# Side-chain variants of a helical minibinder against Natterin-3

Target, Natterin-3 from Neoptera (possibly a single domain): MTYGWAHPGPQGSYYWVHQYGGNVPPGAVLAGTDLDGGPIYIGRASYAGDVLPAKACPSHGCAYVSHAGAEISVKDYEILVGQNVAWRPASGGDIPSQAIKAGQTSAGEPLFVGRTMHEGTLTPGKVHPSHGCLYIPYGGEELRFDDYEILILM

Starting minibinder, 76 residues: ETLLERLQRLRREYRRLLMEGWRRLMRAFRAYNREFKQNGGRVPRAVRQENYESRATFQANYAVYNQVLIDLRALQ

In silico complex, binder last:
């Protein structure tokens, strides 16, 4: 497998595109806004043995993941590209059958993409089924939310 | 008002609308789920309508906000 290949999803309607720094591929899925009003896209990155859903911030030149209470910046990550995705409300770690798997823990538990409105930002993060919540990387921390939107394939 | 000033004003306005719309959406979702569980899958019309309207409003405002961000980037 060559570095930088797109990684298509199960049905080929979306795929992950390897990116560096602040580059944004055409068709990137917008997740929300950061503190300066700039766009936030959906990412994923390897960190500490996990593959983690990420907050991709092109205006910062990086993406962010949350892990063990902390927000961690990464420059080597993938961005979600696609058109047949939608957000729906979810809570308590409930995973609809259409949810897009965007990572996994080192123990093999699947992680999904969620987002929440926090302090004027619509921030994506990881939905952790066994923990029953969404975690987002924000302000140097890993923040927990019980109500959120989860990303699904339509 | 310049185009830049207009777009910056719209960004602020729609950011506020999104924050307000999110709270409404989450309230509507919680109410829908509560009724669904309590009534064997039946949800009163008013609760279904609020769930639909809150979601539609949030999605519409999100679309406008995204376009304003695109337009602002194009001016840089």
């Amino acid at each position: 497998m060559t570095y930088g290949w797109a990684h298509p999803g199960p049905q080929g309607s979306y795929y992950w595109v390897h990116q560096y720094g602040g580059n944004v591929p055409p068709g990137a899925v917008l997740a929300g806004t950061d503190l300066d009003g700039g766009p936030i896209y959906i990412g994923r990155a390897s960190y500490a043995g996990d593959v983690l859903p990420a907050k991709a911030c092109p205006s910062h030149g990086c993406a962010y993941v949350s892990h063990a209470g902390a927000e961690i910046s990464v420059k080597d990550y993938e961005i979600l590209v696609g058109q047949n995705v939608a957000w729906r409300p979810a809570s308590g770690g409930d995973i609809p059958s259409q949810a897009i798997k965007a990572g996994q823990t080192s123990a093999g538990e699947p992680l999904f993409v969620g987002r929440t409105m926090h302090e004027g930002t619509l921030t994506p993060g990881k939905v952790h089924p066994s923990h029953g919540c969404l975690y987002i990387p924000y302000g140097g921390e890993e923040l927990r939310f019980d109500d959120y939107e989860i990303l699904i394939l339509m | 008002e310049t185009l830049l000033e207009r777009l910056q004003r719209l960004r602020r306005e729609y950011r506020r609308l999104l924050m307000e719309g999110w709270r409404r959406l989450m309230r509507a979702f919680r109410a829908y789920n509560r009724e669904f569980k309590q009534n064997g899958g039946r949800v009163p019309r008013a609760v279904r309508q609020e769930n639909y309207e809150s979601r539609a409003t949030f999605q519409a405002n999100y679309a406008v906000y995204n376009q304003v961000l695109i337009d602002l980037r194009a001016l840089q």

The site consisted mainly of target strands and loops. Target M117 and L122 offered a hydrophobic surface, with the G120 loop and T33 toward one end of the site and D147, Y148, P89 and A90 toward the other. The binder met it with two helices. All structures and binding effects described here were predicted by computation, and none was measured in a laboratory.

Each step was made from the baseline, the best design up to that point, and compared with it. Residues belong to the binder unless marked as the target's.

## Helix 2 near target T33

The first swap was N66A, where the asparagine had rested against target L30. By the model, the variant was much more likely to bind, and it became the baseline. A66 only grazed target T33, while Y65 gained a hydrogen bond to the backbone of target G120 and M19 lost contact with target M117. The small, helix-favoring alanine may have let helix 2 settle more comfortably.

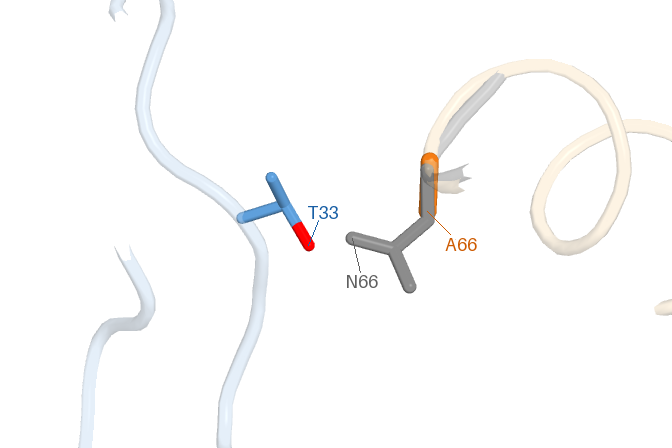
N66A beside target T33, with the old side chain in gray, the new one in orange and target residues in blue. The close-ups each come from a single predicted structure, whose polar contacts are dashed; only those that persist from model to model count as bonds in the text.

L69A shortened a leucine that lay against target T33. The swap was predicted to be damaging and was dropped. The binder shifted, leaving A69 in faint contact with target L30. R11 and R15 found new contacts, but L18 left target M117, F58 left target L122, and Y62 lost its hydrogen bond to target T33. The leucine's bulk probably helped hold the binder in register.

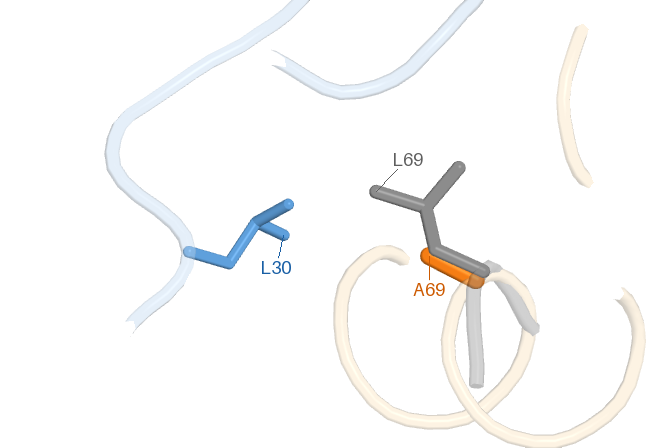
L69A and target L30, with the old binder overlaid on the new pose.

## The edges near target P89, D147 and D36

The next step combined F29L, R55S and I70L. F29 had covered target P89 and A90, R55 had sat near the like-charged target R88, and I70 had brushed target T33 and G37. The model rated this variant far less likely to bind, so the baseline stood. L29 kept both partners and added target D147, while S55 and L70 made only glancing contacts. Despite small gains on helix 1, Y65, L69 and R73 each lost an interaction. A loosened helix 2 may have outweighed any relief of charge repulsion, though no single swap could be blamed.

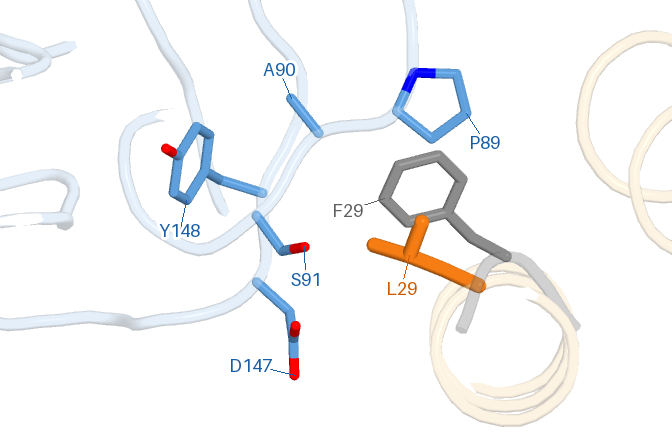
F29L among target P89, A90, S91, D147 and Y148.

R73Y replaced a helix 2 arginine that had formed a salt bridge and a backbone hydrogen bond with target D36 and lain along target G37 and G38. It was predicted to be severely damaging. Y73 found no lasting contact, presumably because a rigid, neutral ring could reproduce neither the charge nor the flexible reach of arginine.

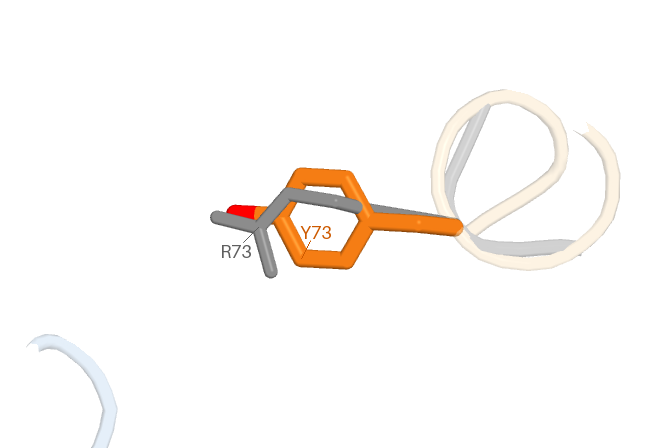
R73Y, with no target residue close enough to be drawn.

On helix 1, R30E reversed the charge of a residue paired with target D147. Binding became much less likely in the model. E30 had no stable partner, and renewed contact between M19 and target M117 did not compensate. The swap probably turned an attraction into a repulsion between carboxylates.

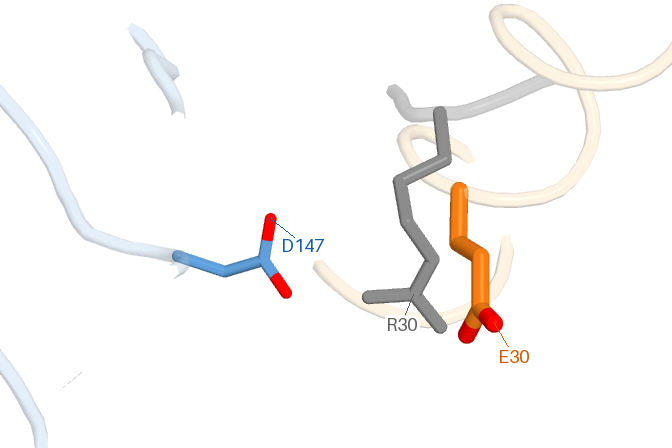
R30E opposite target D147.

## The center around target M117 and L122

M26D, F29L and F58W were applied together. M26 had rested on target D147 and Y148, F29 on target P89 and A90, and F58, from helix 2, on target M117 and L122. The set was predicted to be highly damaging, and the binder could not be placed reliably. An aspartate beside target D147 was a plausible liability, but its effect was not separated from those of the two ring changes.

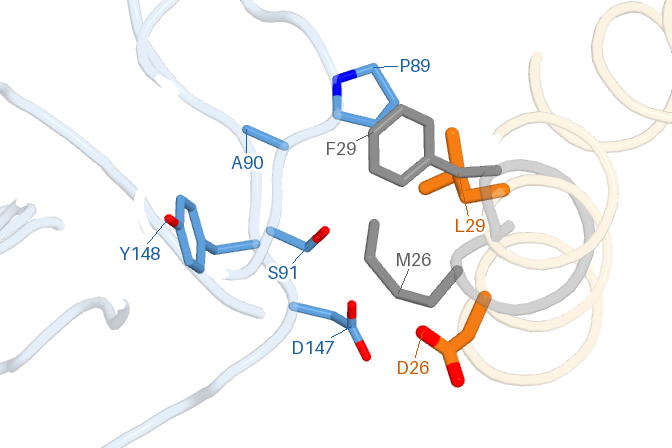
F29L and M26D, overlaid on the earlier pose, near target P89, A90, D147 and Y148.

W22L altered a helix 1 tryptophan that spanned target T116, M117, L122, Y148 and E149. This variant was far less likely to bind, by the model, and gave no dependable bound arrangement. Leucine preserved hydrophobicity but was probably too small to cover the surface under the flat indole ring.

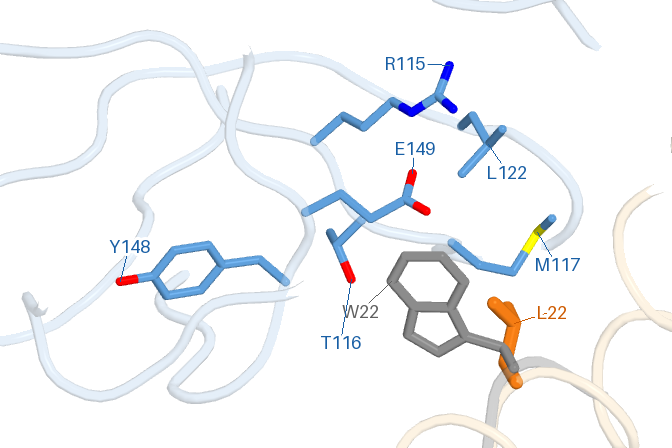
W22L in the earlier pose, surrounded by target T116, M117, L122, Y148 and E149.

Three swaps on helix 2 followed: R55I, Y62D and R73T. R55 had been close to target R88, Y62 had hydrogen-bonded to the backbone of target T33 while covering target M117 and L122, and R73 had paired with target D36. The prediction was strongly damaging, with a pose too uncertain to read. Likely contributors were a charge introduced against a hydrophobic patch and the loss of the arginine's salt bridge.

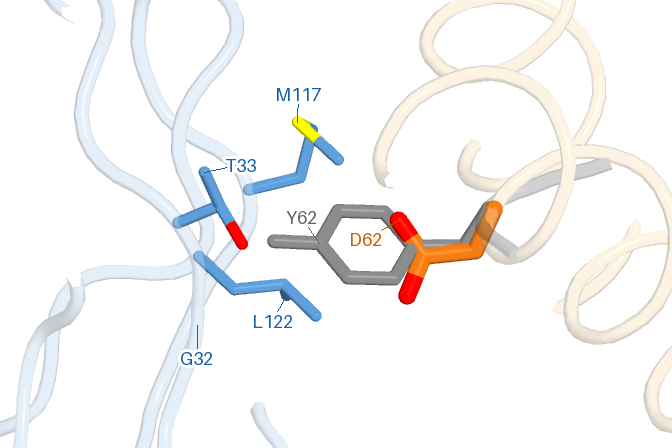
Y62D in the earlier pose, with target G32, T33, M117 and L122.

W22K put a lysine where the indole had lain between target M117, L122 and Y148. By the model, binding was much less likely, and no trustworthy pose emerged. Although target E149 offered a possible charge partner, a thin, charged chain apparently could not stand in for broad ring packing.

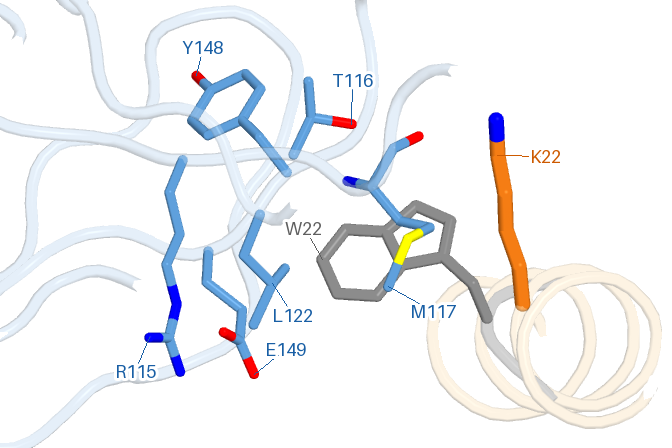
W22K in the earlier pose, facing target R115, M117, L122, Y148 and E149.

Another step joined R30H, F58L and I70S. The original residues had supplied the salt bridge to target D147, packing on target M117 and L122, and light contact with target T33 and G37, respectively. The combination was predicted to be very damaging and left the binder's position unresolved. A shorter, mostly neutral histidine would be a poor partner for aspartate, and the smaller leucine may have weakened the center as well.

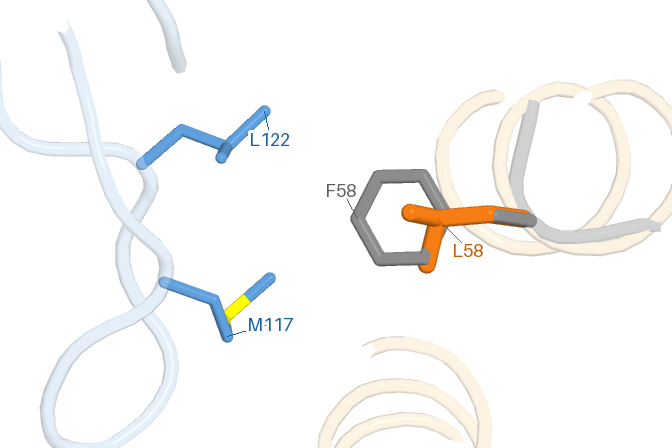
F58L in the earlier pose, over target M117 and L122.

F58A, made alone, removed the ring that contacted target M117 and L122. The resulting design was less likely to bind, by the model. A58 made no consistent contact. M19 picked up target M117 and G120, but Y62 and Y65 lost their hydrogen bonds to the target backbone, suggesting that F58 also helped position the rest of helix 2.

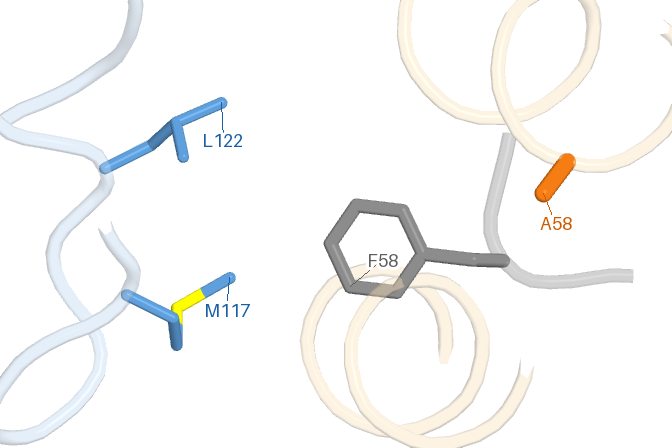
F58A next to target M117 and L122.

W22I placed a β-branched side chain at the tryptophan's seat on target T116, M117, L122, Y148 and E149. It was predicted to be severely damaging, again without a reliable pose. Leucine, lysine and isoleucine thus fared alike, consistent with a need for a large, flat side chain. The baseline still carried only N66A.

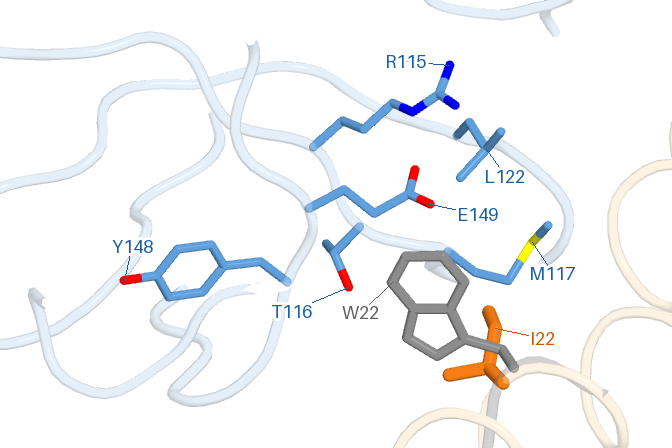
W22I in the earlier pose, against target T116, M117, L122, Y148 and E149.

## The loops around target G37, D94 and G120

R15A, K37M and L69F touched both helices. R15 had leaned on target G120, K37 had skimmed target D94, and L69 had contacted target T33. The model found the variant much less likely to bind. A15 and M37 had no steady partners, and F69 scarcely reached target G37. The binder moved, separating W22 and F58 from target L122 and breaking the hydrogen bond from Y62 to target T33. These outlying swaps therefore seemed to disturb the center.

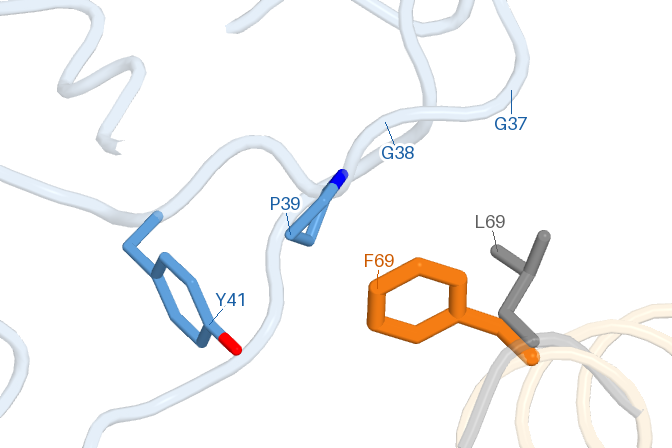
L69F near target G37, G38, P39 and Y41, with the old binder overlaid on the new pose.

I70H changed a helix 2 residue that only brushed target T33 and G37. The swap was predicted to be damaging. H70 retained a slight contact with target G37, and M19 regained target M117, but R73 lost its hydrogen bond to the backbone of target D36. The cost may have been indirect, arising through the arginine one helical turn away.

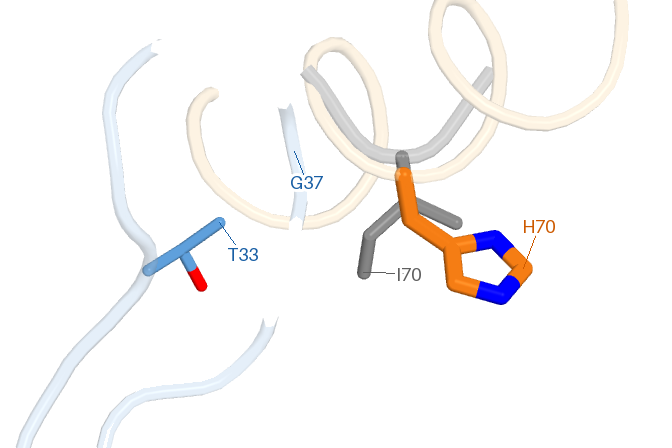
I70H beside target T33 and G37.

K37R kept the positive charge of a helix 1 lysine at the fringe of target D94. It was predicted to be tolerated, with essentially no change, and was not carried forward. R37 formed no persistent contact, so this position probably lay too far out to pair well with the aspartate.

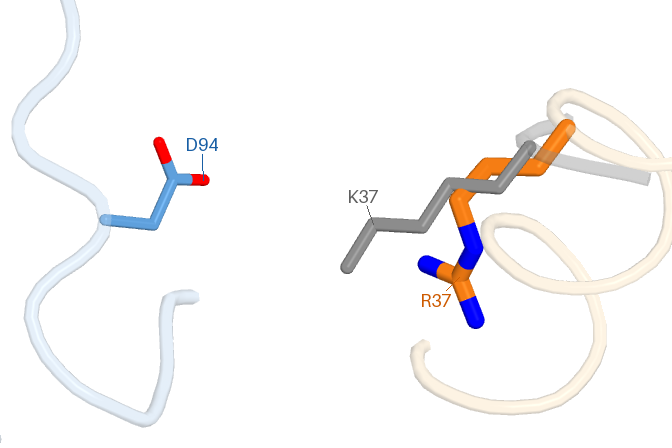
K37R and target D94.

R15M, L18A and N33R were then made together on helix 1. R15 had rested on target G120 and L18 on target M117, while N33 had just reached target S91. This design was far more likely to bind, by the model, and became the baseline with all three swaps. M15 stayed on target G120, and R33 formed a salt bridge with target D94. A18 largely withdrew from target M117, which M19 and Y65 now contacted. The new charge pair and the rearranged packing were both plausible sources of the gain.

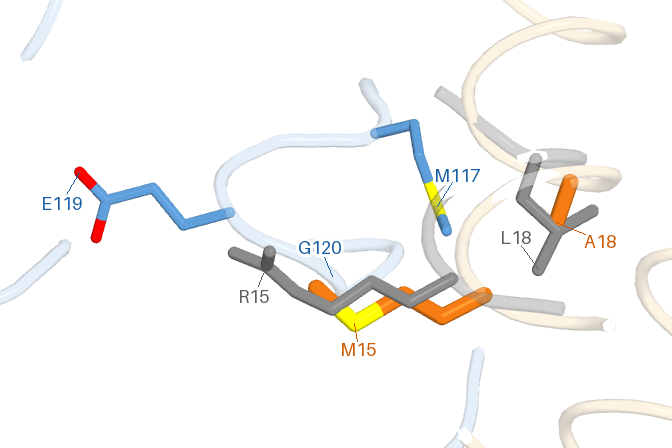
R15M and L18A alongside target M117, E119 and G120.

M15R restored arginine where methionine lay against target G120. The variant was about as likely to bind in the model, and the baseline kept M15. R15 made only light contact with target E119 and G120. This suggested that the preceding gain came mainly from L18A, N33R or both.

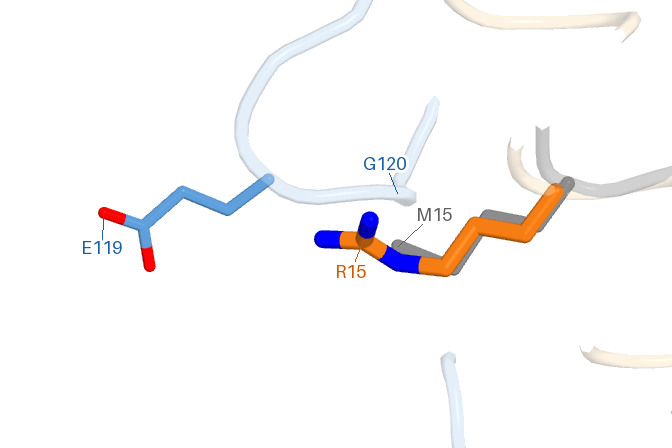
M15R near target E119 and G120.

## Aromatic contacts across both helices

W22L, F29Y and Y65R changed three aromatic residues. W22 had occupied its broad site around target M117 and Y148, and F29 had covered target P89 and A90. Y65 had contacted target M117 and G120, hydrogen-bonding to the latter's backbone. The step was predicted to be highly damaging, and no credible pose was obtained. W22L alone had behaved this way earlier and may have sufficed here, leaving the effects of the other swaps unclear.

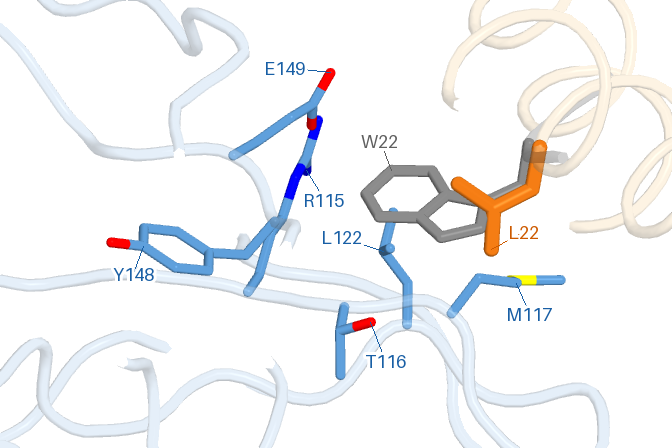
W22L in the earlier pose, with target R115, T116, M117, L122, Y148 and E149.

F29Y was also combined with Y62F and R73H. F29 had lain on target P89 and A90, Y62 had bridged target T33, M117 and L122, and R73 had engaged target D36, G37 and G38. By the model, this variant was less likely to bind, and it was set aside. Y29 and F62 preserved the ring packing, but F62 lacked the hydroxyl that bonded to target T33. H73 still contacted target D36 and hydrogen-bonded to its backbone, without the salt bridge. F58 moved from target L122 to target M117, Y65 left target M117, and L69 left target L35. The two missing polar interactions offered a likely, though not isolated, explanation.

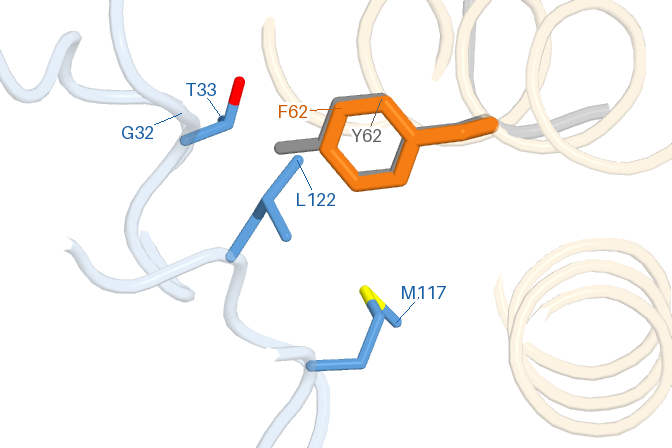
Y62F among target G32, T33, M117 and L122.

## The interface as a whole

The best design carried R15M, L18A, N33R and N66A. It was far more likely to bind than the starting design, by the model, and its interface was predicted with confidence.

Its sequence: ETLLERLQRLRREYMRLAMEGWRRLMRAFRAYRREFKQNGGRVPRAVRQENYESRATFQANYAVYAQVLIDLRALQ

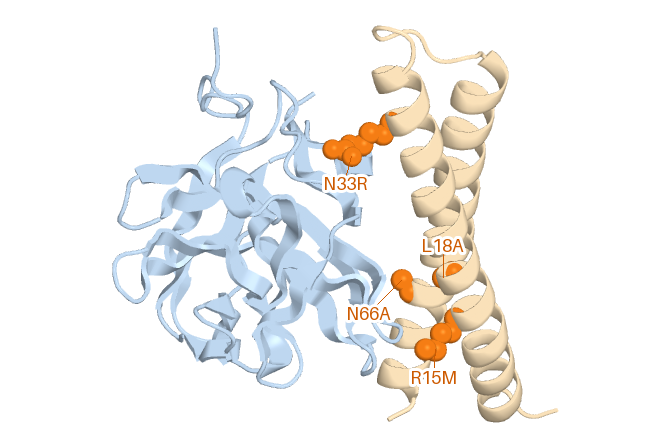
The whole complex, with the target in pale blue, the binder in pale orange and side chains that differ from the start as orange spheres.

The predictions favored an aromatic center over target M117 and L122: tryptophan at binder position 22, phenylalanine at 58, and tyrosines at 62 and 65 that also hydrogen-bonded to the backbone of target T33 and G120. Hydrophobic M19, L25, M26, F29 and L69 extended this surface. Around it, the favored design placed arginines at 30, 33 and 73 opposite target D147, D94 and D36, respectively. Single swaps supported R30 and R73, whereas the benefit of R33 was never separated from that of A18. Alanine was strongly preferred to asparagine at 66.

Position 15 accepted methionine or arginine, and position 37 lysine or arginine. The predictions argued against replacing W22 with an aliphatic or charged residue, trimming F58 or L69 to alanine, placing an acid at 30, giving up the charge at 73, or introducing histidine at 70.